The binder covered a stretch of β-strand on its target, an animal NADP-dependent alcohol dehydrogenase, together with the neighbouring helix and loops. The surface mixed exposed backbone with hydrophobic and polar side chains. All structures and outcomes described here were computed from models of the binding interface, not measured.

Target sequence: LVRALGLSNFNRRQIDDVLSVASVRPAVLQVECHPYLVQNELIAHCQAHGLEVTAYSPLGSFDRAWRDPDEPVLLEEPVVLALAEKYGRSPAQILLRWQVQRKVICIPKSVTPSRILQNIQVFDFTISPEEMKQLDALNKNLRYIVPLLKVDGRKIPRDAGHPLYPFNDPY

Starting binder, 67 residues: QLLRILLRQVNVQPEADENGNFIDAKITGEDISEEEKKEILELVREFAKNFVFLPSFNLFVVDYVDN

Structure prediction before any mutation:
Amino acid sequence: LVRALGLSNFNRRQIDDVLSVASVRPAVLQVECHPYLVQNELIAHCQAHGLEVTAYSPLGSFDRAWRDPDEPVLLEEPVVLALAEKYGRSPAQILLRWQVQRKVICIPKSVTPSRILQNIQVFDFTISPEEMKQLDALNKNLRYIVPLLKVDGRKIPRDAGHPLYPFNDPY
Amino acid sequence: QLLRILLRQVNVQPEADENGNFIDAKITGEDISEEEKKEILELVREFAKNFVFLPSFNLFVVDYVDN
């Protein structure tokens, strides 16, 4: 059993600052990560510095209270559906296997035993390198989870004006 | 090669003063005892000695098993 400190929603510069001064070294970065927000540069940076990456919302935005009607639905993405059919798996299993093959840890949101069992059934097949590239190419830099404020009936990013807001940098 | 099994994630919401210095943390998660909360808070205080907190920063603690 291992207990580790993790950072959530830090960008590369903020991670570097922590690593340069921390007396307790964090072991994990948690960020939103899925084929519409692949995070390749941030993941590569973390892994090069001994930081594991965990993905939240690996299946997209199914748990949000509000959904923009125009936003794409990750579980309905045609590339994901085609791979699910080819491999005889669910779209969710394709998305989770993609993370496994990139050495990214997935955090299941559900504690229901049947969903946990479905999620762990991703270690007995392999997505080809070309198909992994197809999934990576879906990247839209689409962030489903952004804390918002409601100001005058409009939703704005809560902390976006702060000089150290993490999502203003490219990564 | 190394497969990790995530057993539990504990959310840590830091509270900081106006200068970003750590004050306390709200620790939430399923099946976490008050004794475990104290252990996690001590870990976070040690981390925070040299770090200034932002409103958007979140921390967490994970328990896992190496395979």
């Amino acid at each position: 059993l291992v207990r580790a400190l993790g950072l959530s929603n830090f960008n590369r510069r903020q991670i570097d600052d922590v690593l340069s001064v921390a007396s307790v070294r964090p072991a994990v970065l948690q960020v939103e990560c899925h084929p519409y927000l692949v995070q390749n540069e941030l993941i590569a940076h973390c892994q090069a510095h001994g930081l594991e990456v965990t993905a939240y919302s690996p299946l997209g935005s199914f748990d949000r209270a509000w959904r923009d009607p125009d936003e794409p639905v990750l579980l309905e993405e045609p590339v994901v559906l085609a791979l699910a059919e080819k491999y005889g798996r669910s779209p969710a299993q394709i998305l989770l296997r993609w993370q496994v093959q990139r050495k990214v840890i997935c955090i299941p949101k559900s504690v229901t035993p049947s969903r946990i069992l479905q999620n762990i059934q991703v270690f007995d097949f392999t997505i080809s390198p070309e198909e992994m590239k197809q999934l990576d190419a879906l990247n839209k830099n689409l962030r489903y989870i952004v804390p918002l404020l409601k100001v005058d009936g409009r939703k704005i990013p809560r902390d976006a004006g702060h000089p150290l807001y993490p999502f203003n940098d490219p990564y | 090669q190394l497969l990790r099994i995530l057993l539990r994630q504990v959310n840590v919401q830091p509270e900081a003063d106006e200068n970003g210095n750590f004050i306390d943390a709200k620790i939430t998660g399923e099946d976490i005892s008050e004794e475990e909360k104290k252990e996690i808070l001590e870990l976070v205080r040690e981390f925070a000695k040299n770090f200034v907190f932002l409103p958007s920063f979140n921390l967490f603690v994970v328990d896992y098993v190496d395979n």

The binder's third strand paired with the target's backbone at Val2, Ala4 and Gly6, while its helix lay against the target's Val18 and Val24. Each trial modified the incumbent, the best design up to that point, beginning with this one.

## Trial 1: R8V and L43W

With R8V and L43W, binding dropped, according to the model. Arg8, in the binder's first strand, had sat near the like charge of target Arg3, and Leu43, in the helix, had packed on target Val24. The variant had no reliable pose. Tryptophan may have been too bulky, though either replacement could have been responsible.

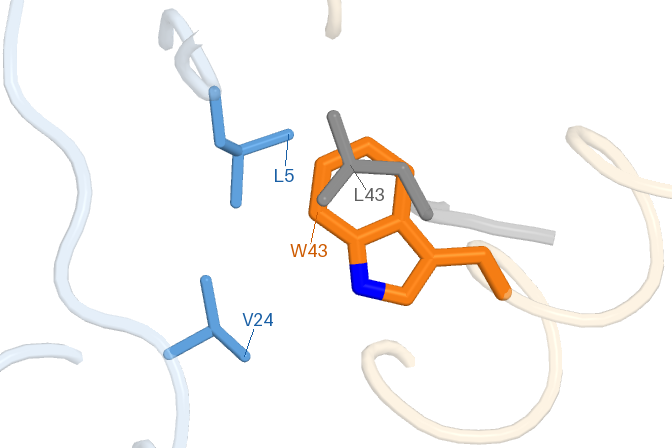
L43W near target Leu5 and Val24, with the old side chain gray, the new one orange and target residues blue, as in all close-ups. The close-ups each come from a single predicted structure, whose polar contacts are dashed; the text follows the consensus of the predictions, so the two can differ.

## Trial 2: F51W and S56T

The predicted consequence of F51W and S56T, both in a binder loop, was roughly unchanged binding. Trp51 kept phenylalanine's contacts with target Phe10 and Val18 and also reached Gln14 and Asp17. Where Ser56 had only grazed target Asn9 and Asp159, threonine made a backbone hydrogen bond to the former and packed on the latter. The extra contacts brought no clear advantage, and the incumbent stayed.

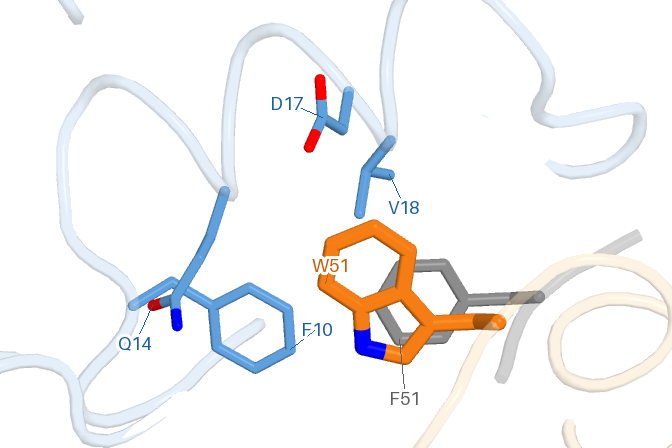
F51W beside target Phe10, Gln14, Asp17 and Val18.

## Trial 3: Q9N and L43A

Following Q9N and L43A, the target was predicted to be bound less well than by the incumbent. Gln9, in the binder's first strand, had hydrogen-bonded to target Gln30, and Leu43 had covered Val24. Both replacements shortened the side chain, perhaps leaving those partners out of reach, but the modelled complex was too uncertain to tell.

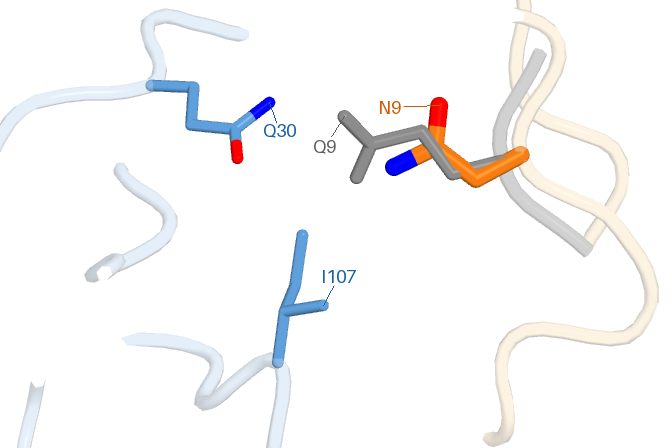
Q9N near target Gln30 and Ile107.

## Trial 4: L43M and V44D

L43M and V44D in the binder's helix were expected to lower affinity. Methionine is a mild substitute for the leucine on target Val24, whereas aspartate put a charge where Val44 had lightly touched the hydrophobic target Leu5. Aspartate also suits helices poorly, making it the likelier cause, although no dependable pose emerged to support this.

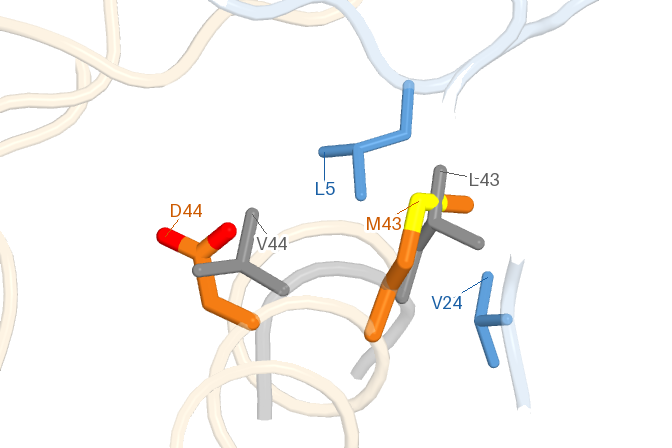
L43M and V44D near target Leu5 and Val24.

## Trial 5: V10I and F51V

For V10I and F51V, the computed result was a large gain in binding. Position 10, in the binder's first strand, made no steady target contact with either residue. Val51 gave up target Phe10 but kept Val18, while binder Phe47 gained packing on target Pro26, and binder Leu6 on Pro113. The smaller side chain may have let the binder settle differently, or isoleucine may have helped within the fold. Both replacements passed into the new incumbent.

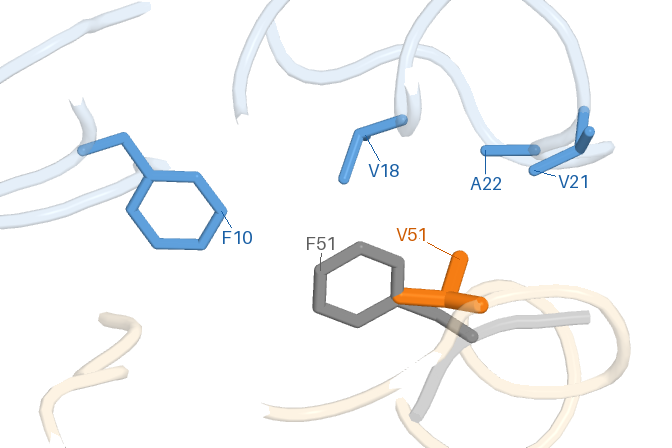
F51V among target Phe10, Val18, Val21 and Ala22.

## Trial 6: Q9L and S56D

When Q9L and S56D were tried, modelled binding fell sharply and the pose became uncertain. In the incumbent, Gln9 only brushed target Gln30, and Ser56 skimmed target Leu149, Leu164 and Pro166. Leucine removed a polar group near the glutamine, and aspartate brought charge toward a nonpolar patch. Either mismatch could have been costly.

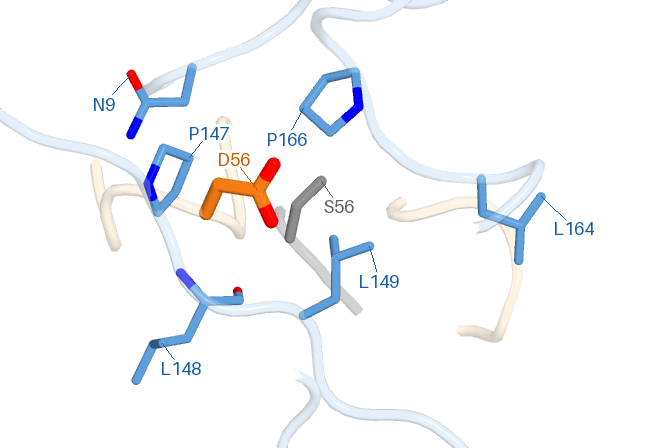
S56D, with the variant laid onto the earlier design's pose, near target Asn9, Pro147, Leu148, Leu149, Leu164 and Pro166.

## Trial 7: I40Q and V62F

The predicted consequence of I40Q and V62F was much weaker binding, with no trustworthy pose. Ile40, in the binder's helix, had scarcely met target Arg3. Val62, in the third strand, had both paired with the backbone of target Ala4 and packed on that residue. A phenyl ring might have crowded the pairing, while glutamine might have loosened the binder's own hydrophobic packing.

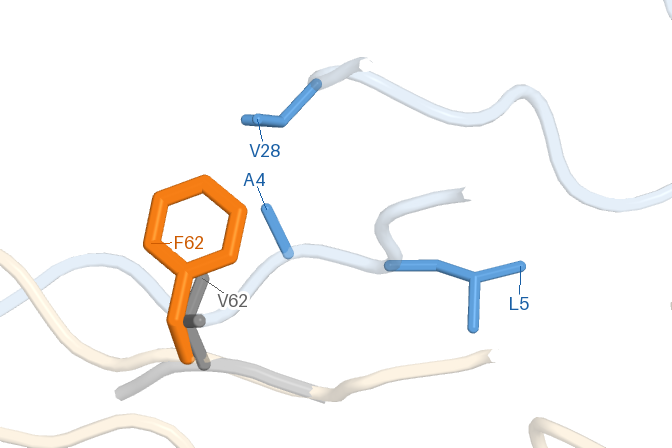
V62F near target Ala4, Leu5 and Val28.

## Trial 8: R8V and E18F

After R8V and E18F, the target was predicted to be held far less well than by the incumbent. Val8 removed the like charge near target Arg3, and loop position 18 had no steady target contact before or after. Yet the binder shifted, its Leu6 leaving target Pro113 and its Leu59 leaving target Leu7. Both variants carrying R8V fared poorly, so relieving an apparent repulsion did not ensure a benefit.

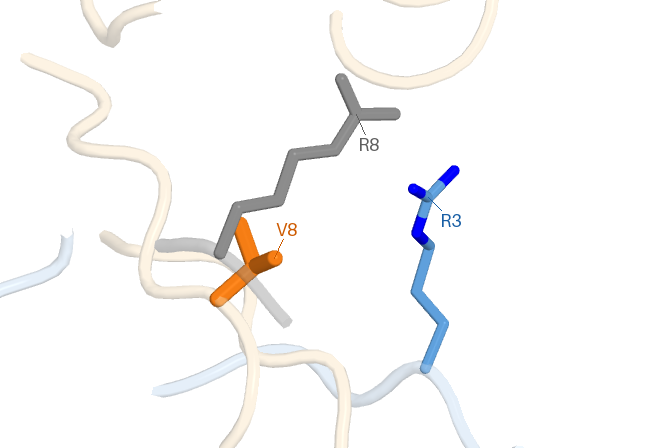
R8V near target Arg3.

## Trial 9: L7F and L43K

L7F and L43K were expected to reduce affinity. In the binder's first strand, Phe7 packed on target Leu1, which leucine had hardly reached, but Lys43 kept only a glancing contact with target Val24. Every replacement of Leu43 had now accompanied a loss, suggesting that leucine's size and branched, nonpolar shape suited this spot, although none was tested alone.

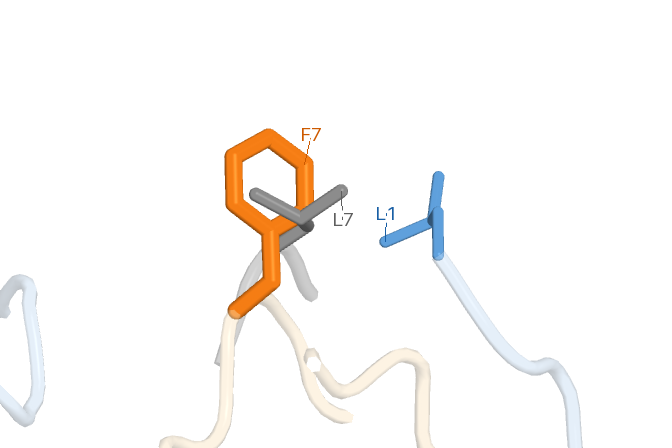
L7F beside target Leu1.

## Trial 10: S56F and L59Y

For S56F and L59Y, the computed result was a large loss of binding. Unlike the lightly touching serine, Phe56 packed on target Asp159, His162, Leu164, Tyr165 and Pro166. Tyr59, in the third strand, kept leucine's contact with target Leu7 and added Phe10. Binder Phe47, however, lost target Pro26. The larger rings may have disturbed the seating of the helix, despite their added contacts.

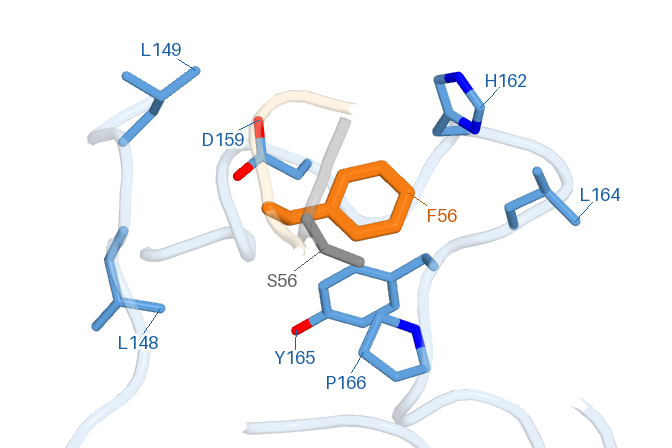
S56F among target Leu148, Leu149, Asp159, His162, Leu164, Tyr165 and Pro166.

## Trial 11: S56D and D63E

With S56D and D63E, binding dropped steeply in the model, which found no convincing pose. Asp63, in the third strand, had formed a salt bridge with target Arg3, and glutamate kept the charge but lengthened its reach. Aspartate again replaced Ser56 beside target Leu149, Leu164 and Pro166. Its recurrence in a large loss suggested that negative charge was unwelcome there, without clearing the accompanying replacements.

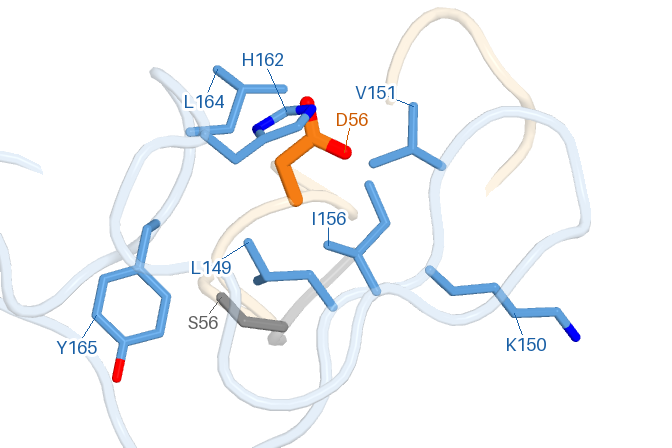
S56D, with the variant laid onto the earlier design's pose, near target Leu149, Lys150, Val151, Ile156, His162, Leu164 and Tyr165.

## Trial 12: N58E and V62A

The predicted consequence of N58E and V62A was stronger binding. Glu58, just before the third strand, retained asparagine's backbone bond with target Ser8 and added a hydrogen bond to Asn9. Ala62 lost valine's packing on target Ala4 but preserved the backbone pairing. Elsewhere, binder Pro55 gained target His162, and binder Leu59 lost target Leu7. The new hydrogen bond or a less crowded strand might have helped, and both replacements were carried forward.

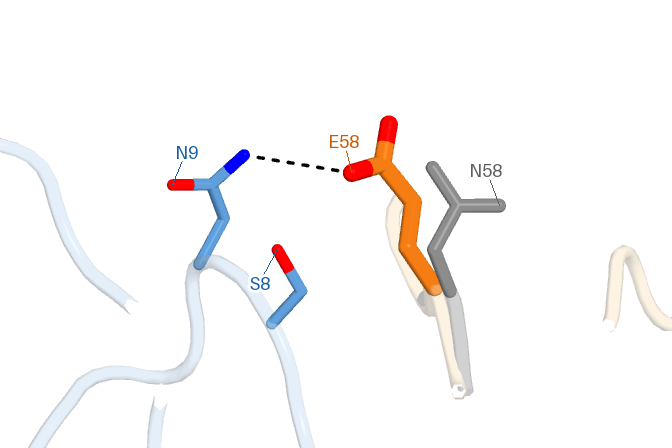
N58E beside target Ser8 and Asn9.

## Trial 13: L6Y and Y64F

Following L6Y and Y64F, the target was predicted to be bound about as well as by the incumbent, which was retained. Tyr6 kept target Ile107, exchanged Pro113 for Ile105 and hydrogen-bonded to Thr54. Phe64 preserved the backbone bond with target Val2, its packing moving from Ala4 to Val2, so the tyrosine hydroxyl seemed dispensable. Binder Glu36 also gained a salt bridge with target Arg3.

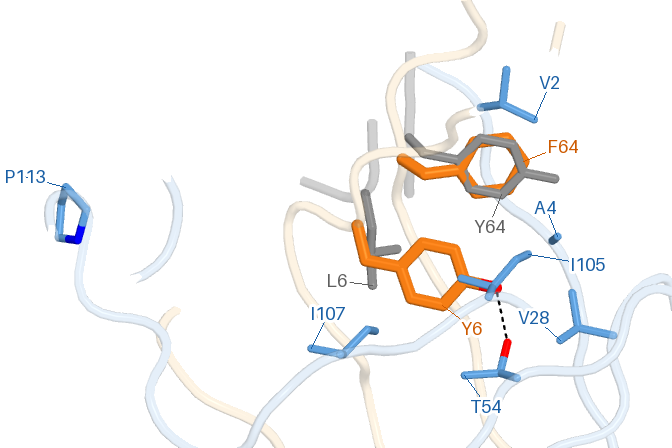
L6Y and Y64F with target Val2, Ala4, Val28, Thr54, Ile105, Ile107 and Pro113.

## Trial 14: L3I and F60R

L3I and F60R were expected to lower affinity greatly. Loop position 3 only grazed target Phe123 with either residue. Phe60, in the third strand, had packed across target Gly6, Leu7, Ser8, Val28 and Gln30. Arginine kept the backbone bond to Gly6 and hydrogen-bonded to Gln30, but packed only on Ser8, while binder Pro55 moved from target His162 to Leu164. Losing the ring's broad nonpolar cover was the most plausible cause.

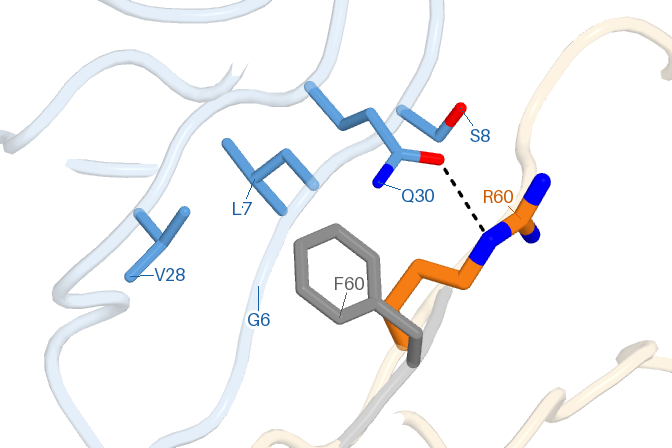
F60R among target Gly6, Leu7, Ser8, Val28 and Gln30.

## Trial 15: I5V and E36Q

For I5V and E36Q, the computed result was no clear difference in binding, and neither was kept. Ile5, in the first strand, had packed on target Ser114 and Leu117, whereas valine merely brushed Ser114. Helix position 36 remained at the fringe of target Arg3, charged or not, and binder Pro55 lost target His162. These contacts appeared to be peripheral.

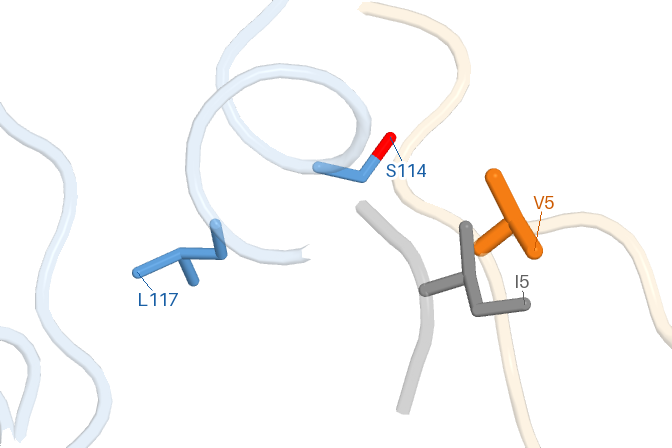
I5V near target Ser114 and Leu117.

## Trial 16: I5R and F57Y

When I5R and F57Y were tried, modelled binding rose, and both were kept. Arg5 abandoned isoleucine's packing on target Ser114 and Leu117 and found no steady partner. Tyr57, in the loop, packed on target Phe10, Gln14 and Val18 just as phenylalanine had. The contact between binder Pro55 and target His162 disappeared, as did the hydrogen bond from binder Glu58 to target Asn9. The contacts did not explain the gain.

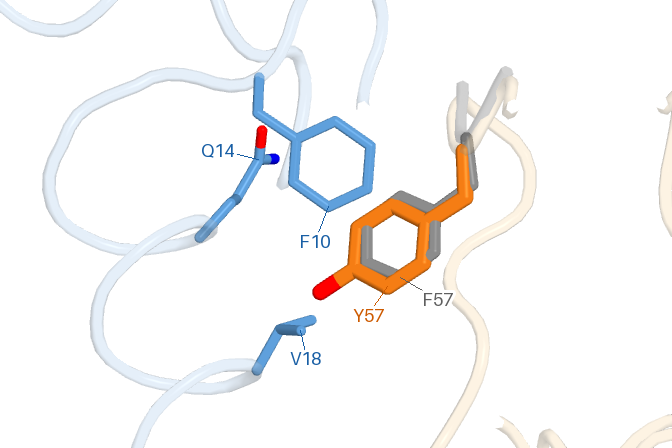
F57Y against target Phe10, Gln14 and Val18.

## What the target asked of a binder

The best design carried I5R, V10I, F51V, F57Y, N58E and V62A. It was predicted to bind far better than the starting design, with a confidently modelled interface.

Final binder: QLLRRLLRQINVQPEADENGNFIDAKITGEDISEEEKKEILELVREFAKNVVFLPSYELFVADYVDN

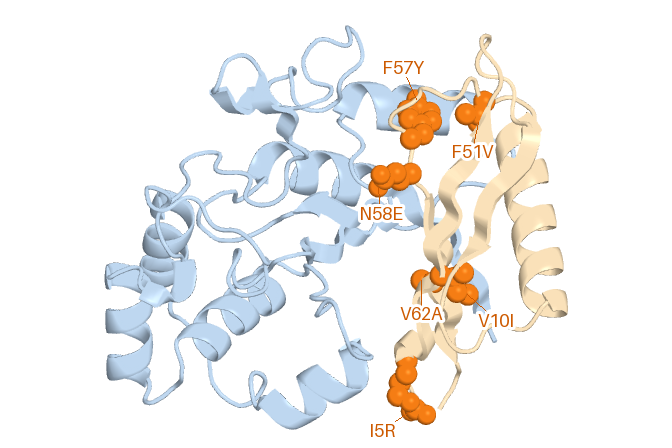
The whole final complex, with the target pale blue, the binder pale orange and the side chains that differ from the start as orange spheres.

The predictions favored a binder whose positions 58, 60, 62 and 64 paired by backbone with target Ser8, Gly6, Ala4 and Val2. Along this strand they favored phenylalanine at 60, a small residue at 62, and Asp63 opposite target Arg3, which binder Glu39 also engaged.

Beside the strand, they favored nonpolar cover: Leu43 on target Val24, Phe47 across target Leu5, Val18 and Pro26, and an aromatic ring at 57 on target Phe10, Gln14 and Val18. The best design had a compact valine at 51 and kept a small, neutral serine at 56, while position 5 did not need to touch the target.

The choices to avoid were those that accompanied predicted losses: replacing Arg8, Gln9 or Leu43, placing charge at 44, 56 or 60, and adding bulk at 56, 59 or 62. Since replacements always came in pairs, these preferences remained inferences. Overall, the predictions favored preserving the strand pairing and its hydrophobic flank over simply adding contacts.